# Side-chain replacements in a minibinder against a rosid NB-ARC domain-containing protein

This site on a rosid NB-ARC domain-containing protein posed a mixed chemical problem. Its strands and loops placed hydrophobic side chains among charged ones and exposed backbone groups, so a binder had to cover greasy surface without leaving polar atoms unpaired. All structures and binding outcomes here were computed, not measured.

Target, possibly a single domain: MSVSECESITEIVTREGGEANDDEVISFSKLSYLKLDCLPRLTNFCSGSYCLELPSLEEVIVRQCQEMKIFSHGDLRTPKLQRVEATEEDEWHWKDDLNSTIHWLWEAKL

Starting 71-residue binder: GNNNFYLLNLEAAYNVFKEDMGITKKELKKMSKKELRKLFYELLDEVFGLENISEKAFKKSFEKFVKKVKQ

Predicted complex (target, then binder):
């Protein structure tokens, strides 16, 4: 799944109706590849504070997403993910988990 | 009960069709509703897995998608 050059998107997955529920788990059971490139208003992958499970996610590319301080506010489970690629295919980072890695990229303005 | 559902952002969906499948908005506009349903169903299955998408959520999301495509 690749999303690139969308100037107005603030989130990839939206919630319809109701209040945020910290106990809710959202599973992205088949998502294996995610590229987020040049999304200047993107703040999060999913709005709210849900527990996100991405059990098949193996590859994440994040480039030029200057407003995304973290991937998601809730608990985040990415058991197959080992790195995030930022600018070039051989430039990758890992800071313990996806949220910490995204935050590091945001601080580095990558 | 709780009627919350999770939808893929429609502008993100358009972009995924372009970036991953090479299908432009103009090409989507030429497709039948049946073809659009198949494409959109496959996209949502790939993102969420069908076991995580209620029929109600799919129908609502697809109706919004078709409406935007056919404007």
């Amino acid at each position: 799944m690749s999303v690139s050059e969308c100037e107005s998107i603030t989130e990839i997955v939206t919630r319809e109706g109701g209040e945020a529920n910290d106990d809710e788990v959202i599973s992205f059971s088949k998502l294996s590849y995610l590229k987020l490139d040049c999304l200047p208003r993107l703040t999060n992958f999913c709005s709210g504070s849900y527990c996100l499970e991405l059990p098949s996610l193996e590859e994440v590319i994040v480039r030029q997403c200057q407003e995304m301080k973290i991937f998601s506010h809730g608990d985040l489970r990415t058991p197959k993910l080992q790195r995030v690629e930022a600018t070039e295919e051989d430039e990758w980072h890992w800071k313990d988990d996806l949220n910490s890695t995204i935050h590091w990229l945001w601080e580095a303005k990558l | 009960g709780n009627n919350n559902f999770y939808l893929l952002n429609l502008e993100a969906a358009y972009n995924v069709f372009k970036e991953d499948m090479g299908i432009t908005k103009k090409e989507l506009k030429k497709m039948s509703k049946k073809e659009l349903r198949k494409l959109f169903y496959e996209l949502l299955d790939e993102v969420f897995g069908l076991e995580n998408i209620s029929e109600k959520a799919f129908k609502k999301s697809f109706e919004k998608f078709v409406k935007k495509v056919k404007q």

Each mutant was compared with the baseline, the best design up to that point. Residues belong to the binder unless identified as the target's.

## A12P, N15D and D20E

These three first-helix replacements ranked far lower than the starting design. N15 had rested on target V3, S4 and C6 and hydrogen-bonded to the target's S4 backbone, whereas D15 only grazed that stretch. Position 12 shifted from target I12 to C6 and I9, and position 20 traded bonds with target S2 for one with M1. Proline may also have distorted the helix.

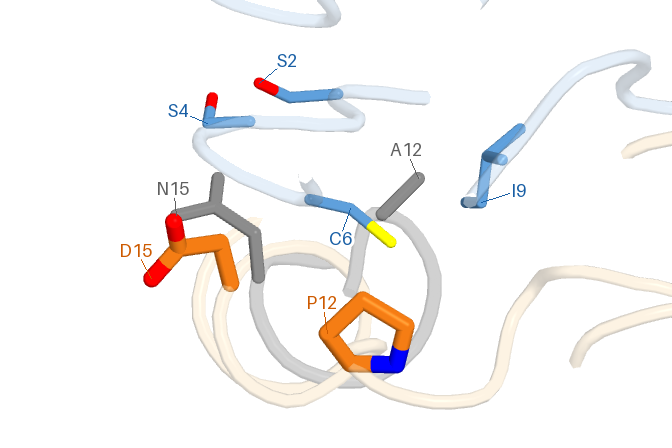
N15D and A12P near target S2, S4, C6 and I9, with the old binder overlaid on the new pose (old side chains gray, new orange, target blue). In every panel, a dashed line is a polar contact in that particular model; a bond that most other predictions lack is treated as absent in the text.

## N4P, N15Q and D20E

This mutant ranked about level with the baseline and was not kept. In the N-terminal loop, P4 still met target R15 but lost asparagine's hydrogen bond to the target's E19 backbone. Q15 retained only target V3, while E20 bonded to the backbone of target M1 and S2.

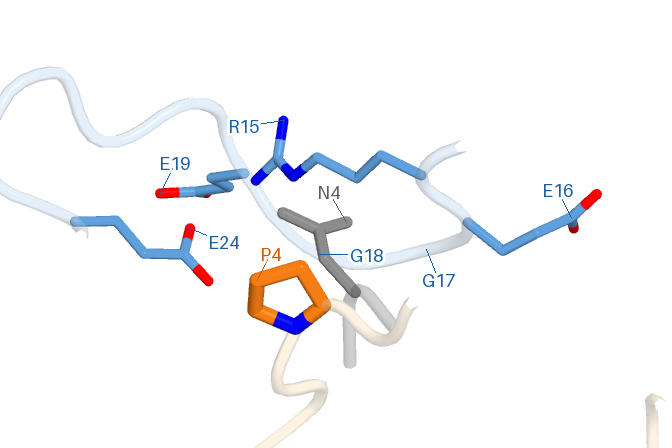
N4P beside target R15, G18 and E19.

## L8F, E46R and G49A

With these replacements, the design ranked lower. On the binder's strand, F8 reached beyond target I12 to M1 and V13, but neighbouring N9 lost its bond to target E11. In the third helix, R46 gave up a backbone bond to target L31 and brought positive charge near target K30. These costs may have outweighed a new backbone bond from A49 to target S29.

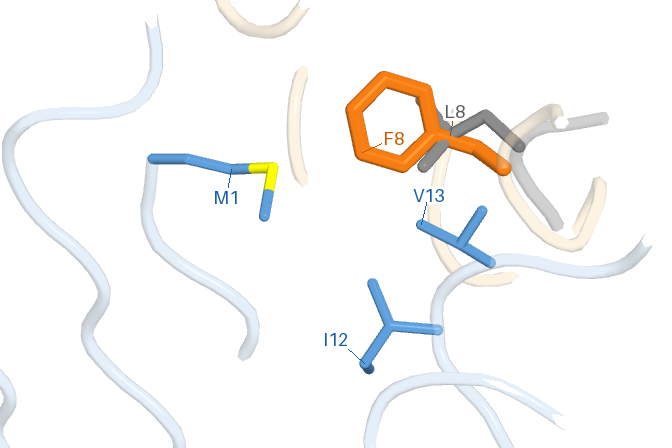
L8F with target M1, I12 and V13.

## L8F, N15E and N52A

The combination ranked lower. F8 added contact with target M1, and loop position 52 remained peripheral. E15 lay against target V3 and C6 but lost the bond to the target's S4 backbone, plausibly because a carboxylate cannot donate hydrogen bonds as an amide does.

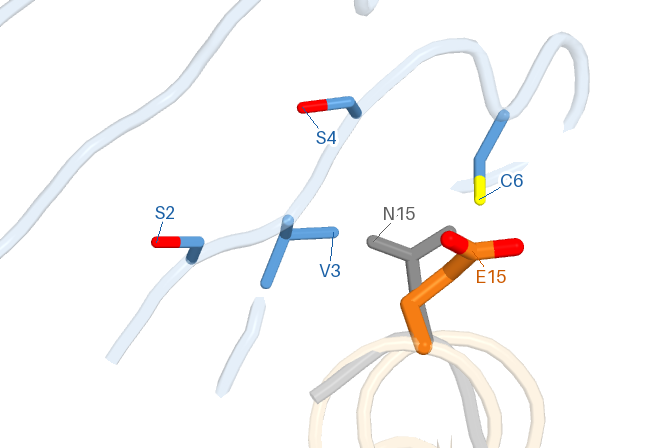
N15E beside target S2, V3, S4 and C6.

## Y6L, N9V and N52L

This set ranked far lower. Previously, Y6 had covered target R15, I26 and Y50 and bonded to target E24, while N9 had bonded to the target's E11 backbone. Leucine and valine lack those polar groups, but the mutant could not be placed reliably, so this explanation remained tentative.

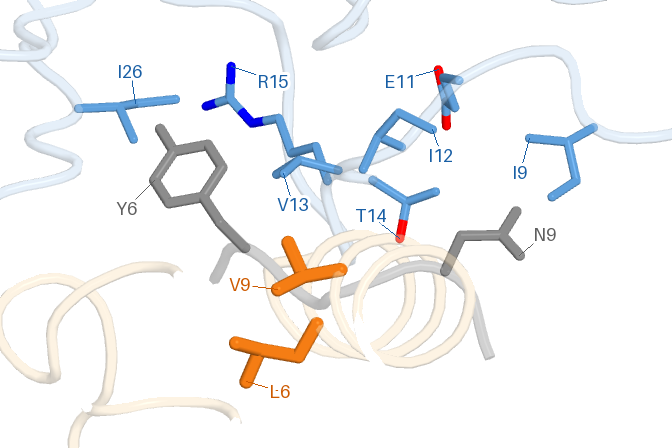
Y6L and N9V overlaid on the earlier pose, near target E11, I12, R15 and I26.

## F5Y, L8I and N15Q

Together these ranked far higher, and all three entered the baseline. Y5 preserved the strand's backbone pairing with target E16 and added contact with target G17. Position 8 moved from target I12 to V13, and isoleucine's branched shape generally suits strands. Q15 kept an amide bonded to the target's S4 backbone. No single replacement could be credited, and N15Q had already appeared in a mutant that brought no gain.

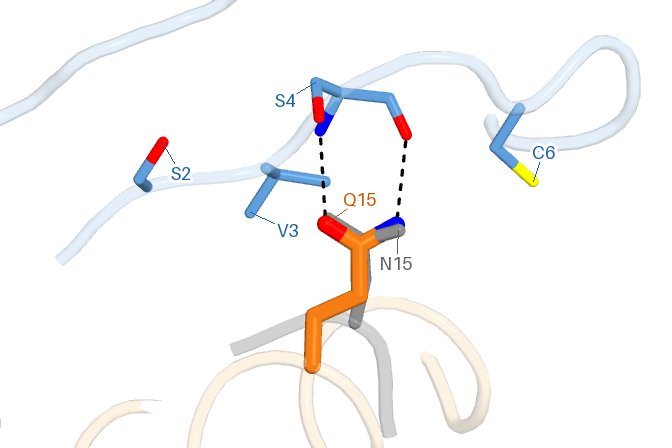
N15Q alongside target S2, V3, S4 and C6.

## Y5F, Y6T and F48I

Against the new baseline, this mutant ranked lower. F48, in the third helix, had nestled against target M1, V13 and F28 while its backbone paired with target S29 and K30. I48 kept only target M1 and F28, suggesting a poorer fit to this hydrophobic patch. T6 exchanged target R15 for V13, and F5 lost target G17.

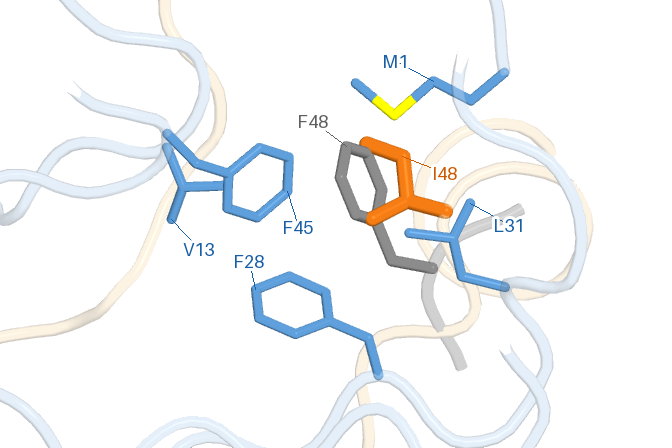
F48I among target M1, V13 and F28.

## E19I, E46M and F48Y

A lower rank followed these replacements. I19 gained contact with target S2, but M46 exchanged a salt bridge to target K30 for contact with target M1. Y48 lost target M1 and V13, perhaps because its hydroxyl was ill suited to nonpolar surroundings.

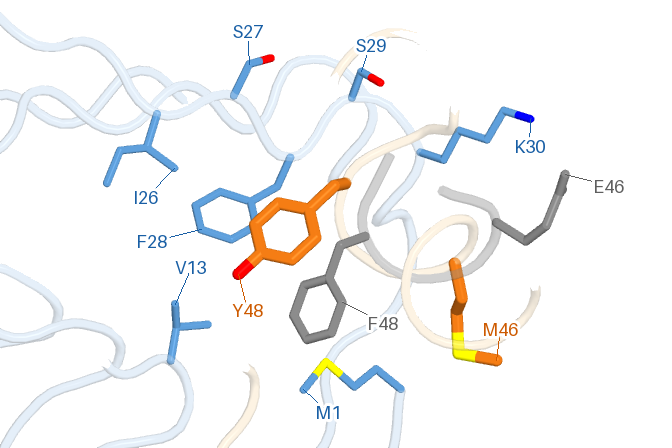
F48Y and E46M near target M1, V13, F28 and K30.

## Y5F, Q15V and E51L

The resulting design ranked far lower. F5 retained tyrosine's contacts, which pointed toward the other replacements. V15 lost the hydrogen bond to target S4, and loop residue L51 lost glutamate's bond to target S29 along with its backbone pairing to target S27. Nonpolar side chains apparently served poorly at these polar edges.

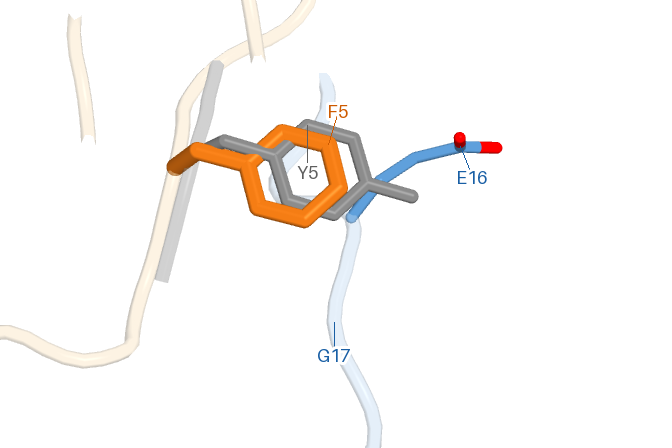
Y5F next to target E16 and G17.

## L7F, A12F and Q15I

This more hydrophobic mutant ranked far lower. F7 added side-chain contact with target T14, and F12 reached target M1. I15 still met target V3 but could not reproduce the amide's bond to target S4. The extra bulk may also have disturbed the fit, since G1 and N4 both let go of target E24.

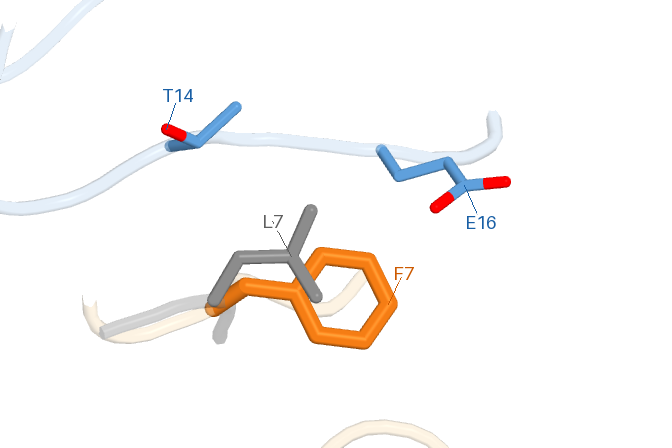
L7F with target T14 and E16.

## N4H, Q15F and G49E

These replacements dropped the design far below the baseline. H4 bonded to target R15 instead of E24, and F15 covered more surface but lost its hydrogen bond. E49 touched target K30 and L31 yet forfeited the backbone bonds to target S29, which may have been helped by glycine's flexibility.

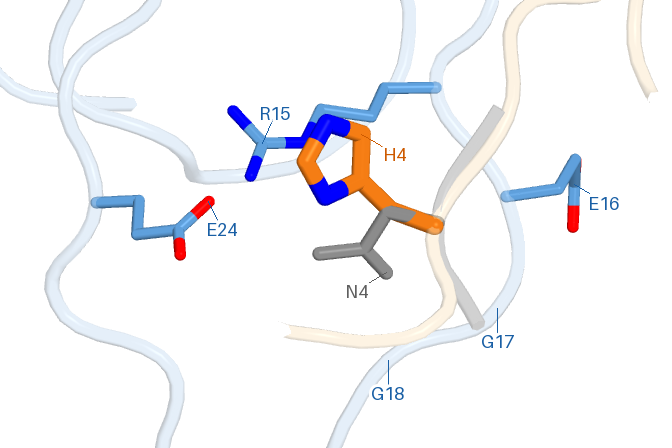
N4H near target R15 and E24.

## G1A, L7N and Q15H

Here the mutant ranked lower. A1 lost the backbone bond to target E24, and N7 replaced leucine's packing against target E16 with a hydrogen bond. H15 retained the bond to target S4, so preserving that bond was evidently not enough to hold the rank.

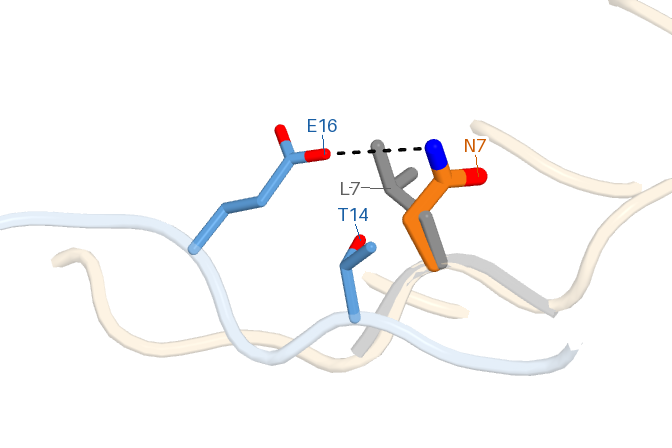
L7N beside target T14 and E16.

## N4P, L50W and N52G

This trio of loop replacements ranked higher and became the baseline. L50 had reached only target F28, whereas W50 spanned target V13, I26 and F28. P4 lost the bond to target E24 but added contact with target G18, and position 52 remained unengaged. Broader hydrophobic coverage by the indole was a plausible cause, though L50W was never tested alone.

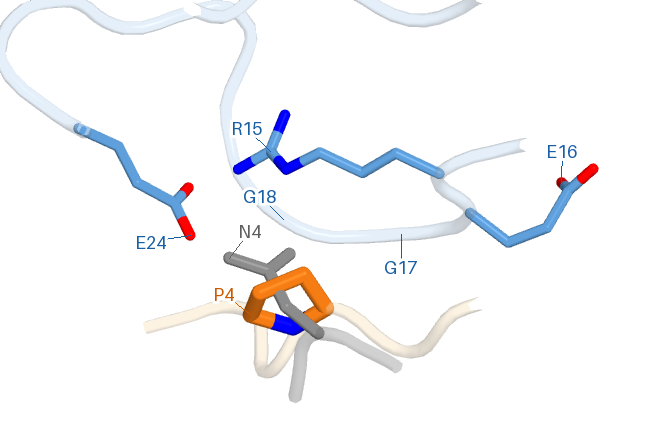
N4P with target R15, G18 and E24.

## N2Y, Y5K and G49Q

Relative to the updated baseline, these ranked far lower. Y2 lost asparagine's contact with target G18. K5 kept the backbone pairing but stopped packing against target E16 and put a probably repulsive charge near target R15. Q49, like E49 earlier, lost the backbone bonds to target S29.

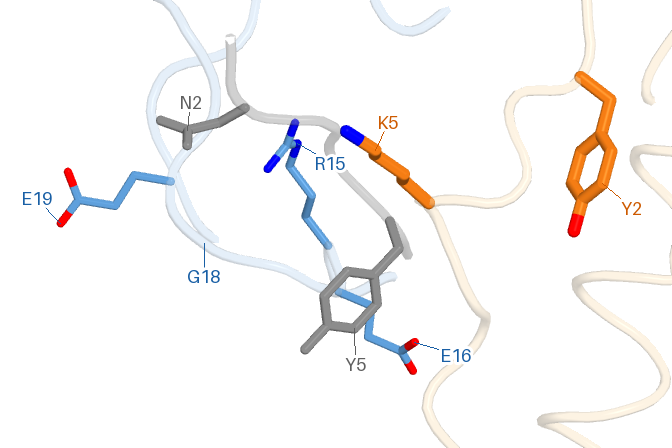
Y5K and N2Y near target R15, E16, G18 and E19.

## I8L, F48Y and E51N

The rank fell far lower with this set. L8 settled against target I12, but Y48 again lost target V13, along with backbone pairing to target S29 and L31. The shorter N51 touched target S27 without glutamate's hydrogen bonds. Modest chemical changes thus appeared to loosen this whole segment.

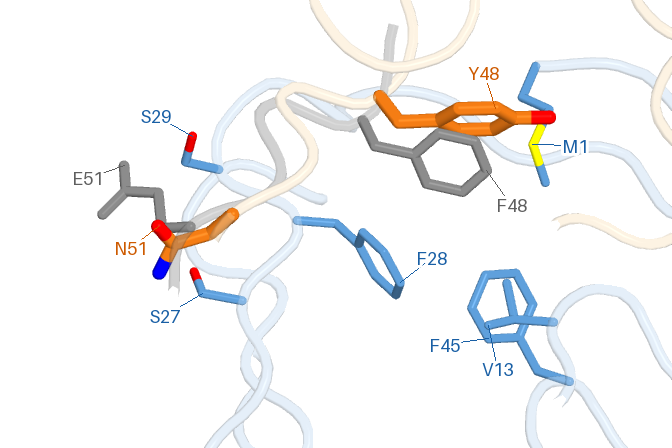
F48Y and E51N among target V13, S27, F28 and S29.

## D45H, E46P and W50V

This mutant also ranked far lower. H45 still touched target K30 but lost aspartate's salt bridge, and the small V50 made no lasting contact where tryptophan had covered the hydrophobic patch. P46 may have strained the third helix, as F48 lost backbone pairing with target K30 and L31.

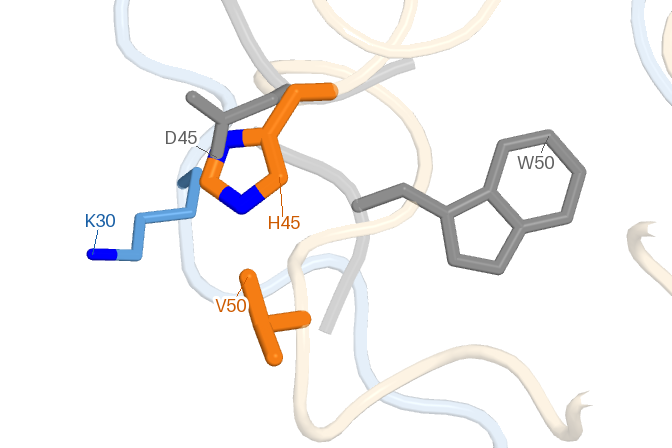
W50V and D45H with target K30, the old binder overlaid on the new pose.

## Y5R, D20P and V47A

Combined, these ranked far lower. Y5 had lain against target E16, while D20 and V47 had only brushed the target. No dependable pose emerged, so new contacts could not explain the result. Repulsion between R5 and target R15, or helix disruption by P20, remained possibilities.

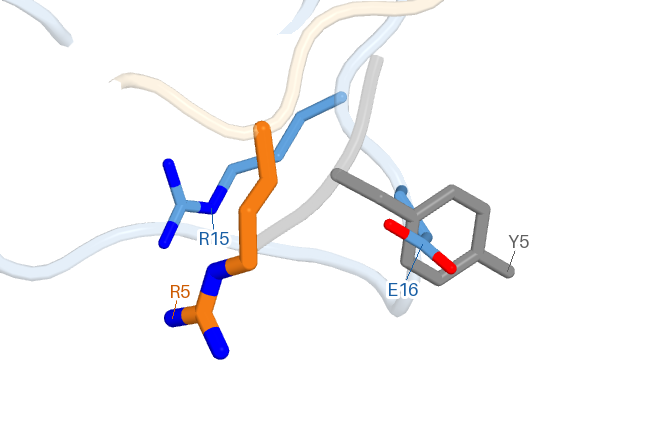
Y5R near target R15 and E16.

## The resulting design and what the target favored

The best design carried F5Y, L8I and N15Q together with N4P, L50W and N52G. It ranked far higher than the start, and its interface was predicted with confidence.

Final binder: GNNPYYLINLEAAYQVFKEDMGITKKELKKMSKKELRKLFYELLDEVFGWEGISEKAFKKSFEKFVKKVKQ

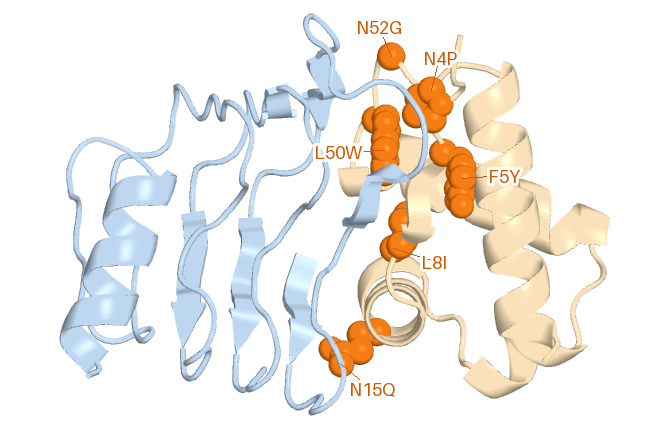
The final complex, with the target pale blue, the binder pale orange and side chains that differ from the start as orange spheres.

Because replacements always came in groups, preferences at single positions are inferences. The predictions favored backbone pairing along two stretches: binder positions 5, 7 and 9 against target E16, T14 and I12, and positions 48, 49 and 51 against target S27 and S29 to L31. They also favored phenylalanine at 48 and tryptophan at 50, which together covered target M1, V13, I26 and F28.

Around that hydrophobic centre, the predicted preferences were for aromatic side chains at 5 and 6, aliphatic ones at 7 and 8, small alanine at 12 and glycine at 49. An amide at 15 suited the target's S4 backbone, aspartate at 45 suited target K30, and glutamate at 51 suited target S29.

Predicted binding suffered in mutants with proline in a helix, positive charge at 5, acidic or nonpolar side chains at 15, tyrosine or isoleucine at 48, or a replacement for G49. Added bulk was favored in the mutant that covered more of the hydrophobic patch while keeping the neighbouring backbone bonds intact.